Q: The target is a DUF2489 domain-containing protein from Gammaproteobacteria: MDLFNIVGTFASIGSAIWAFVEARKSRDAASQAENVKTQIINQRKTAELSELNPLLTEAVNCCKHYTTSGSSSLIGVELNKKENEAAKIQSLLDKIIEYSEYFPNGFATEFYELTDESLQEFLNSESAEDIKKHGKQLHRQLINFSSILRKSITEMKESTVE

The starting minibinder is: GNPAERPSAAQLSFNLAYIDFLAIVLETSDSPSIRRKARRILRRIARDYDNPEIRRAVERVLQ

This is the structural model for those sequences.
Amino acid sequence: MDLFNIVGTFASIGSAIWAFVEARKSRDAASQAENVKTQIINQRKTAELSELNPLLTEAVNCCKHYTTSGSSSLIGVELNKKENEAAKIQSLLDKIIEYSEYFPNGFATEFYELTDESLQEFLNSESAEDIKKHGKQLHRQLINFSSILRKSITEMKESTVE
Amino acid sequence: GNPAERPSAAQLSFNLAYIDFLAIVLETSDSPSIRRKARRILRRIARDYDNPEIRRAVERVLQ
């Protein structure tokens, strides 16, 4: 058994498999049209879900400073920052509800209820210590949500054939 | 309702990340209301999916 005969045999098998796969694809013109339609729908869903990325990034970044030690902010400054930061988180929550259909059943409402309650605790905080505590909690929740969102967007992009 | 479903790979990955999020909520929140909601959601996830990895993850967090 020589090397050229072995290589030729594998090339022939590969070509036959490829030709079989191509013949099935060309027979299924209706299935191919449905696949293209599905790809366009998934691309639109991915684009809409990607609108959450800048809102999430802004919310995460605005709360990041609560995770560091050595804040020198006065309480009046912290109260004003708190309200601006809460508004950014609220904008994210509102958009998640707007796109609730793109998440598994129940997720958007459940996440909203949990995070809105955490947000109310943050807004109700009156001492620098409580503001930092609840801001740190919100930052941790938002970071973990960013992992969930990235997985959802990546999976939609990978299901869409380029 | 409906019987537990076998999750797809995407559903499995999503729900494991969601369970991690709920674990962080339980680790960091002192609010009885928030903690009660998080536990309710964890039990819902374990009920909705017929999957040992999800079930084990929920059980670990609820301990």

A: All structures and binding effects here come from computation, not measurement.

Q: Is R to L at binder position 44 affinity-enhancing, affinity-reducing or neutral?

A: Strongly affinity-reducing, by prediction. R44, on the binder's second helix, forms a salt bridge with target E110. Leucine has no charge to offer, and the variant finds no reliable binding position. The starting design remains the baseline.

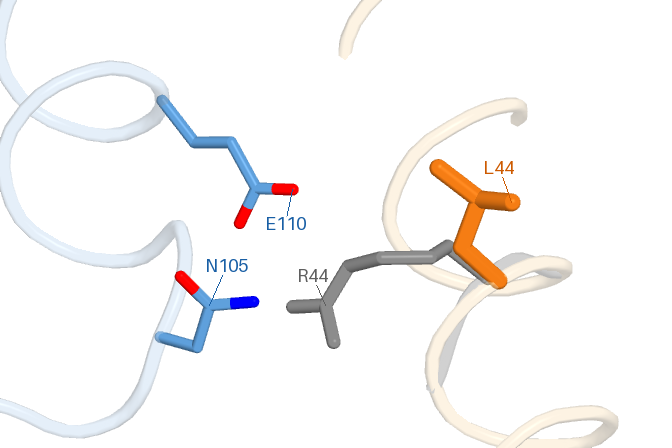
R to L at position 44, overlaid on the earlier pose near target N105 and E110, with the old side chain gray, the new orange and target residues blue. Dashes in these pictures mark polar contacts in a single prediction; the text goes by what most predictions agree on, which may be fewer bonds.

Q: Which way does binding move with A to K at position 10, F to L at 21 and I to R at 34?

A: Downward: predicted binding deteriorates. On the first helix, L21 keeps target F111 and N144 but loses Q141 and I148. K10 still touches target E155, while R34 adds links to target S118, Q137 and E121. Lost packing may outweigh those gains, though no change is isolated.

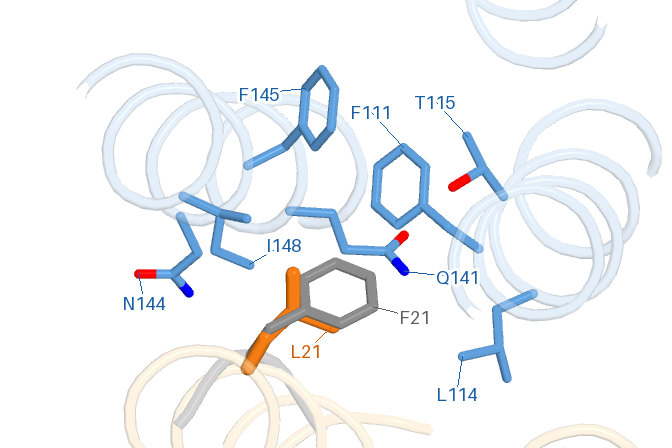
F to L at position 21, with target F111, Q141, N144 and I148.

Q: What is the verdict on Y to K at position 18, V to S at 25 and S to M at 33?

A: Very unfavourable; predicted binding falls sharply. In the baseline, Y18 rests against target F107 and hydrogen-bonds to E110, V25 meets target Q141, and S33 bonds to target E117. The variant has no dependable pose, so blame cannot be divided.

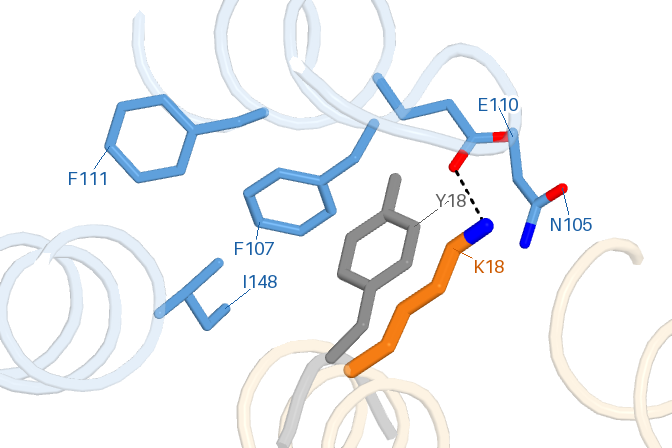
Y to K at position 18, with target F107, E110 and F111.

Q: Would F to I at position 14 strengthen or weaken the binder's hold on the target?

A: It is predicted to weaken it. The F14 ring, on the first helix, nestles among target F103, P104, F107 and I148. Isoleucine touches target K151 and S152 instead, suggesting that hydrophobicity alone cannot replace the ring's shape and reach.

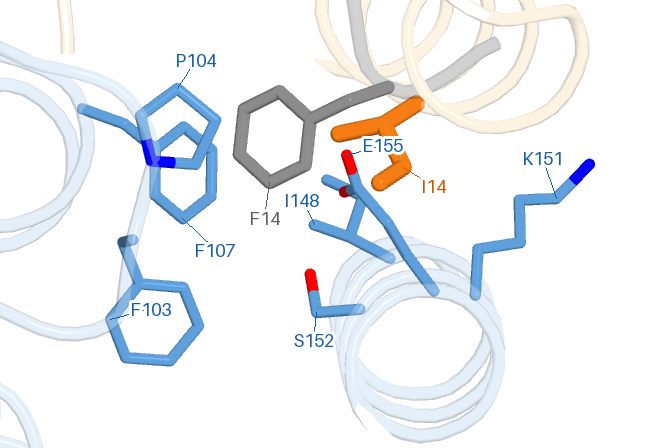
F to I at position 14, with target F103, P104, F107, I148, K151 and S152.

Q: How is the favourability of binding affected by F to N at position 14, T to I at 28 and K to E at 37?

A: It is predicted to drop steeply, and no convincing pose emerges. The design removes the F14 ring, alters a residue lying against target R140, and puts an acid where K37 pairs with target E117. Any of these could contribute.

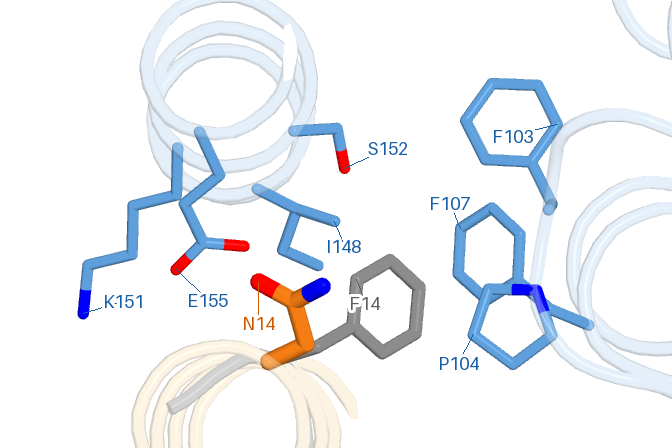
F to N at position 14, overlaid on the earlier pose near target F103, P104, F107 and I148.

Q: How would you categorise S to N at position 31?

A: Affinity-enhancing, as modelled. This residue sits in the loop between the binder's first two helices. Asparagine keeps serine's hydrogen bond to target E121 and also packs against it, which may explain the gain even though binder D30 now lies near that like charge. This becomes the baseline.

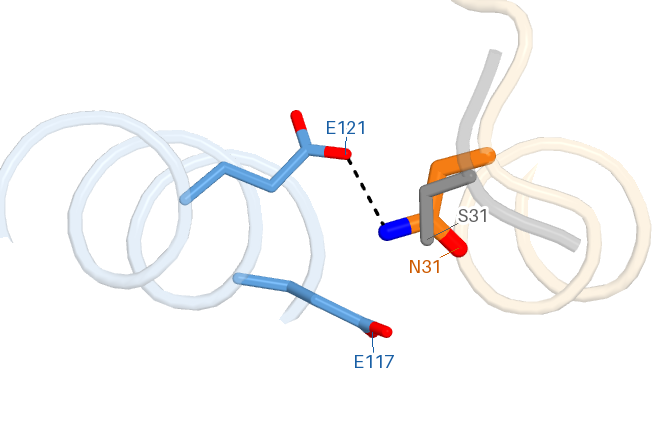
S to N at position 31, with target E117 and E121.

Q: Does S to R at position 33 shift binding in either direction?

A: No clear shift is predicted. The hydrogen bond to target E117 goes, as does binder D30's salt bridge to target K133, but binder K37 gains one to target E113, perhaps compensating. The baseline keeps serine.

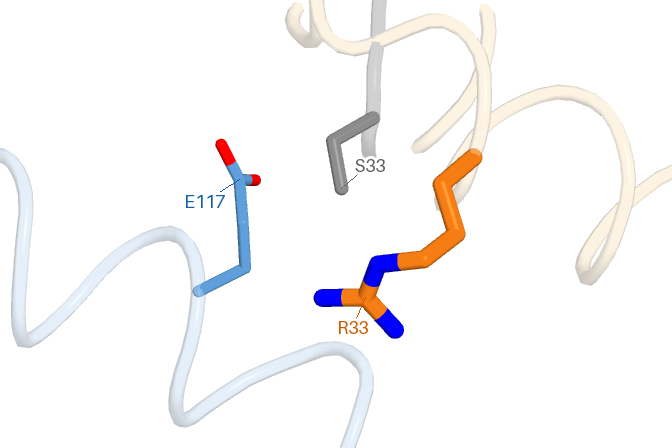
S to R at position 33, with target E117.

Q: How do you judge S to D at position 8, Y to F at 18 and R to E at 44?

A: Very unfavourable for predicted binding. F18 keeps target F107 but lacks the hydroxyl that bonds to target E110, and E44 faces that same acid with a negative charge. D8, like serine, makes no lasting contact. Losing both polar links to E110 is the likely cause.

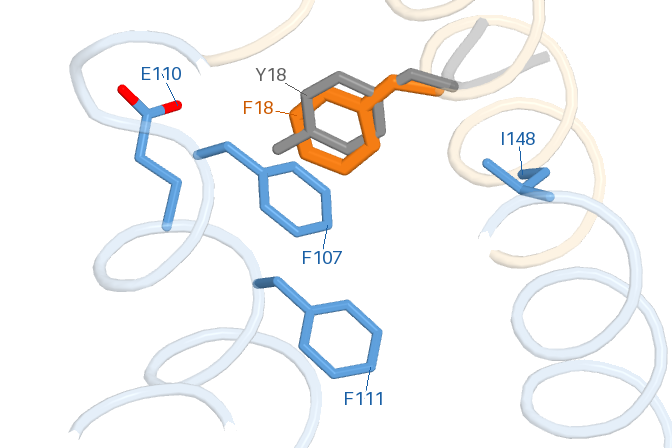
Y to F at position 18, with target F107 and E110.

Q: Would I to N at position 41 help or hurt?

A: Neither, by prediction. This second-helix residue stays against target E110 but lets go of L114. Binder K37 and R40 pick up contacts with target E113, possibly offsetting the loss. The change is not kept.

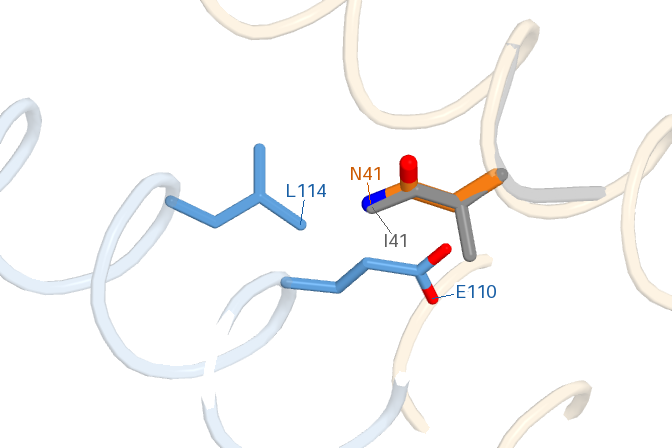
I to N at position 41, with target E110 and L114.

Q: What does Y to L at position 18 do to the favourability of binding?

A: The computed favourability goes far down. Leucine still touches target F107 but cannot hydrogen-bond to target E110. Phenylalanine lacks that bond too, so tyrosine's hydroxyl probably matters, although here the ring is also lost.

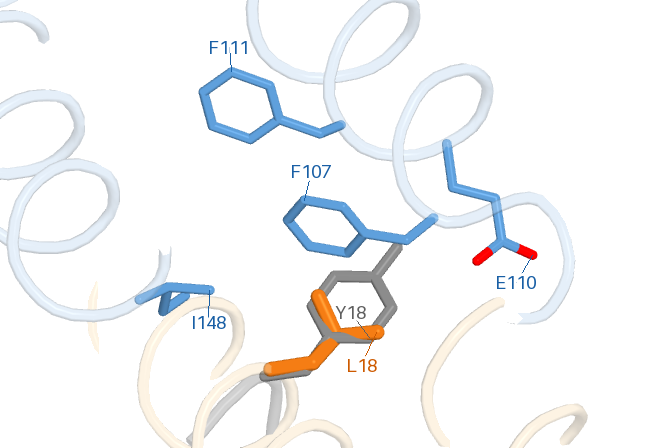
Y to L at position 18, with target F107, E110 and I148.

Q: Which category fits E to L at position 5, V to F at 25 and Y to R at 49?

A: Affinity-reducing, as computed. F25 adds packing with target L114 and T115, R49 bonds to target N105, and position 5 stays out of contact. However, binder F14 loses target F103, and F21 loses a backbone hydrogen bond to target N144. The added bulk may unsettle the first helix.

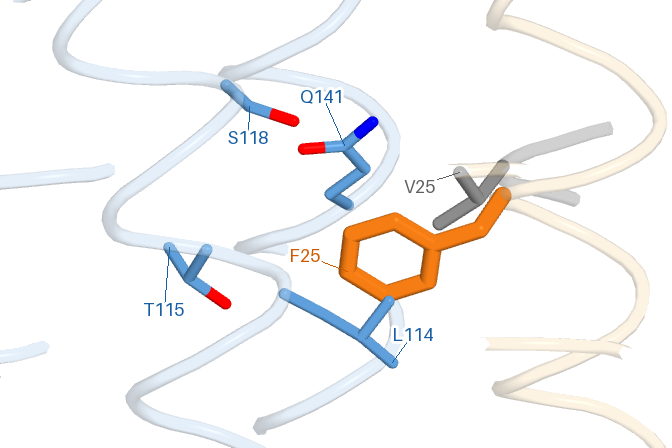
V to F at position 25, with target L114, T115 and Q141.

Q: In which direction does R to N at position 44 take binding?

A: Downward, in the prediction. Asparagine only grazes target E110, and the salt bridge is gone. Together with the leucine and glutamate designs, this suggests the position needs a long, positively charged side chain.

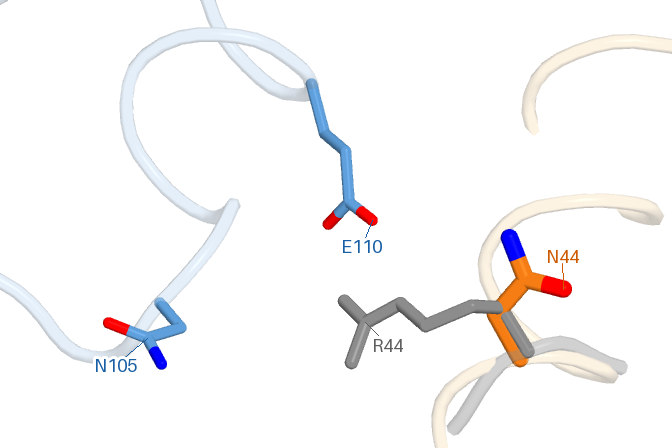
R to N at position 44, with target N105 and E110.

Q: What verdict does I to L at position 34 get?

A: Unfavourable; modelled binding goes down. Near the start of the second helix, leucine keeps target E117 but trades S118 for L114. New hydrogen bonds appear nearby, so the contacts do not readily explain the decline.

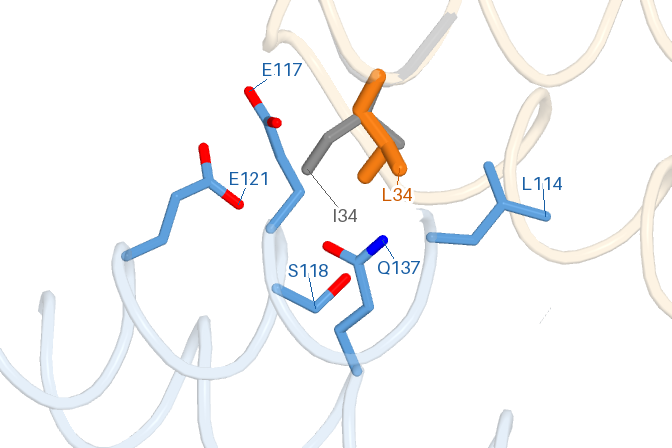
I to L at position 34, with target L114, E117 and S118.

Q: Is binding stronger or weaker with S to N at position 8, F to M at 21 and D to E at 48?

A: It is expected to be much weaker. Methionine holds target F111 and N144 but loses Q141, I148 and the backbone bond to N144. Positions 8 and 48 have no stable contact before or after, so suspicion falls on the missing ring, as with leucine at 21.

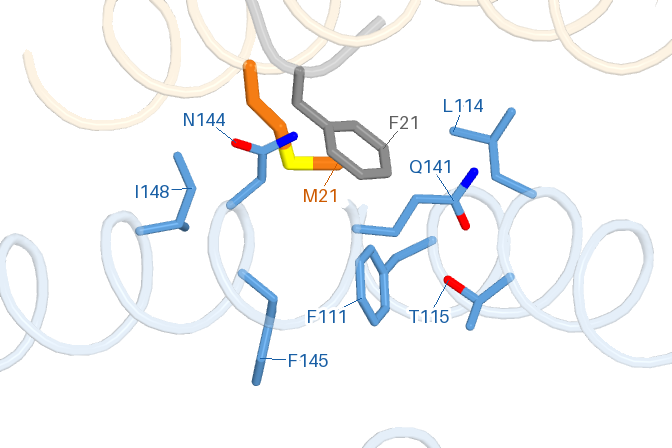
F to M at position 21, with target F111, Q141, N144 and I148.

Q: How does the favourability of binding respond to F to T at position 14?

A: It falls a long way, by prediction. Threonine retains target P104 while losing F103, F107 and I148. A small, polar side chain apparently leaves this hydrophobic patch poorly covered.

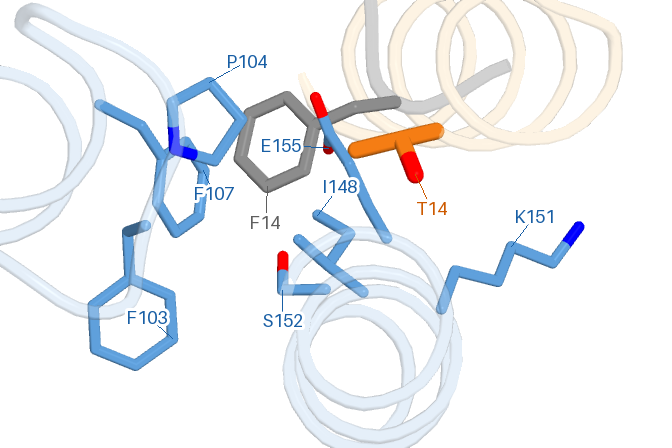
F to T at position 14, with target F103, P104, F107 and I148.

Q: How would you classify E to M at position 5?

A: Affinity-neutral, as modelled. Neither side chain at this loop position engages the target steadily, and contacts gained and lost elsewhere seem to balance. The baseline stands.

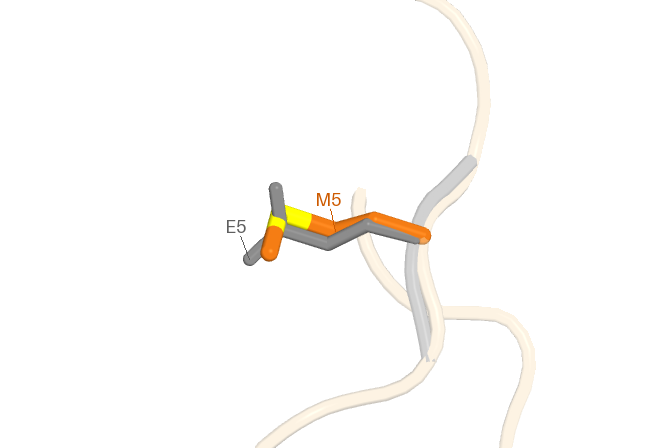
E to M at position 5, with the old binder overlaid on the new pose and no target residue near enough to draw.

Q: Where does binding go with S to A at position 8, Q to L at 11 and F to H at 14?

A: Predicted binding goes downward. Histidine keeps target P104 and F107 but loses F103 and I148. L11 gains contact with target P104, and A8 stays unengaged. A smaller, more polar ring may be only a partial substitute, though its effect is not isolated.

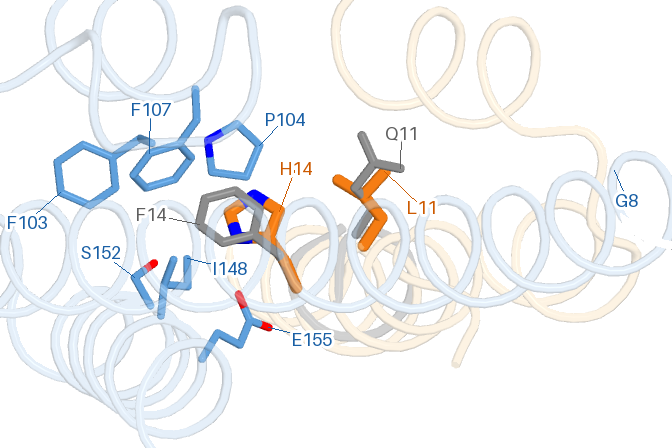
F to H at position 14 and Q to L at 11, with target F103, P104, F107 and I148.

Q: What is your verdict on A to L at position 17, I to T at 24 and I to Q at 34?

A: Favourable; predicted binding goes up. Where alanine hardly reaches the target, L17 lies against its S147, I148 and K151. T24 keeps target R140 and turns packing with N144 into a hydrogen bond. Q34 stays against target E117 and bonds to S118, Q137 and the L114 backbone. Better filling and polar pairing plausibly both help, but the credit cannot be split. All three enter the baseline.

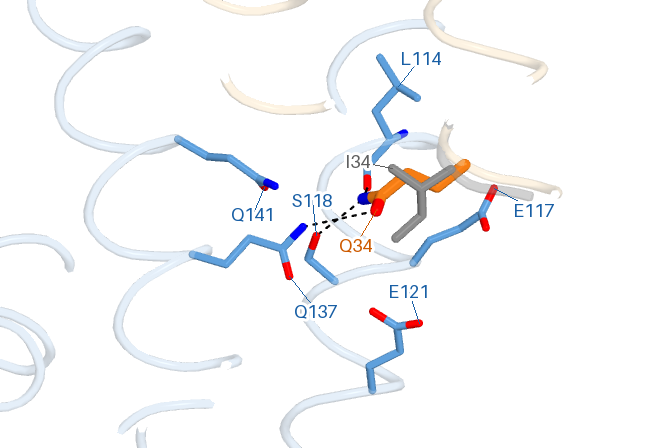
I to Q at position 34, with target L114, E117, S118 and Q137.

Q: Would F to A at position 14, L to F at 17 and E to R at 27 improve or weaken binding?

A: They are predicted to weaken it greatly. A14 reaches only target P104, and F17 loses target S147. R27 gives up glutamate's salt bridge to target R140, and binder T24 loses its contacts too. The damage appears spread along the first helix.

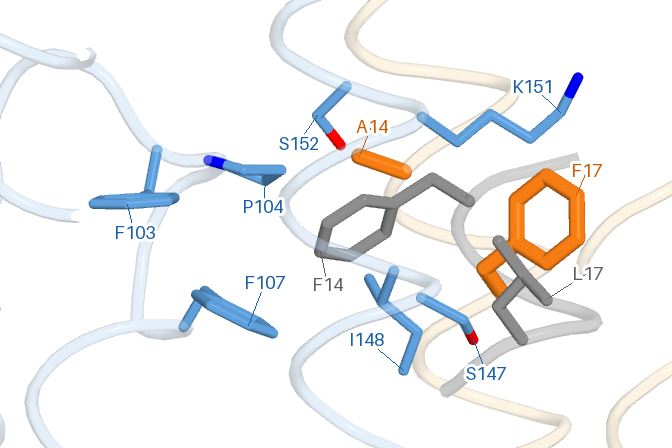
L to F at position 17 and F to A at 14, with target P104, F107, S147, I148 and K151.

Q: Which design is best overall?

A: The one carrying A to L at position 17, I to T at 24, S to N at 31 and I to Q at 34. It is predicted to bind far better than the start, with a confidently modelled interface: GNPAERPSAAQLSFNLLYIDFLATVLETSDNPSQRRKARRILRRIARDYDNPEIRRAVERVLQ

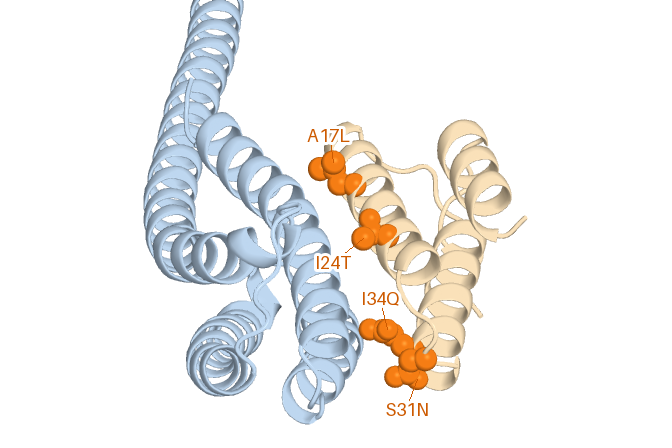
The final complex, with the target pale blue, the binder pale orange and side chains that differ from the start as orange spheres.

Q: What does this target want from a binder?

A: The predictions favour an aromatic face on the first helix: F14 against target P104, F107 and I148, Y18 against target F107, and F21 against target F111, Q141 and N144. They also favour meeting target E110 with both the hydroxyl of Y18 and the positive charge of R44.

Around that core, they favour asparagine at 31 beside target E121 and, as a group, leucine at 17 for packing with threonine at 24 and glutamine at 34 for hydrogen bonds. Positions 5, 33 and 41 tolerate the single changes tried. The predictions argue against replacing the aromatic residues, removing or reversing the charge at 44, or using leucine at 34, and new contacts are no assurance of improvement.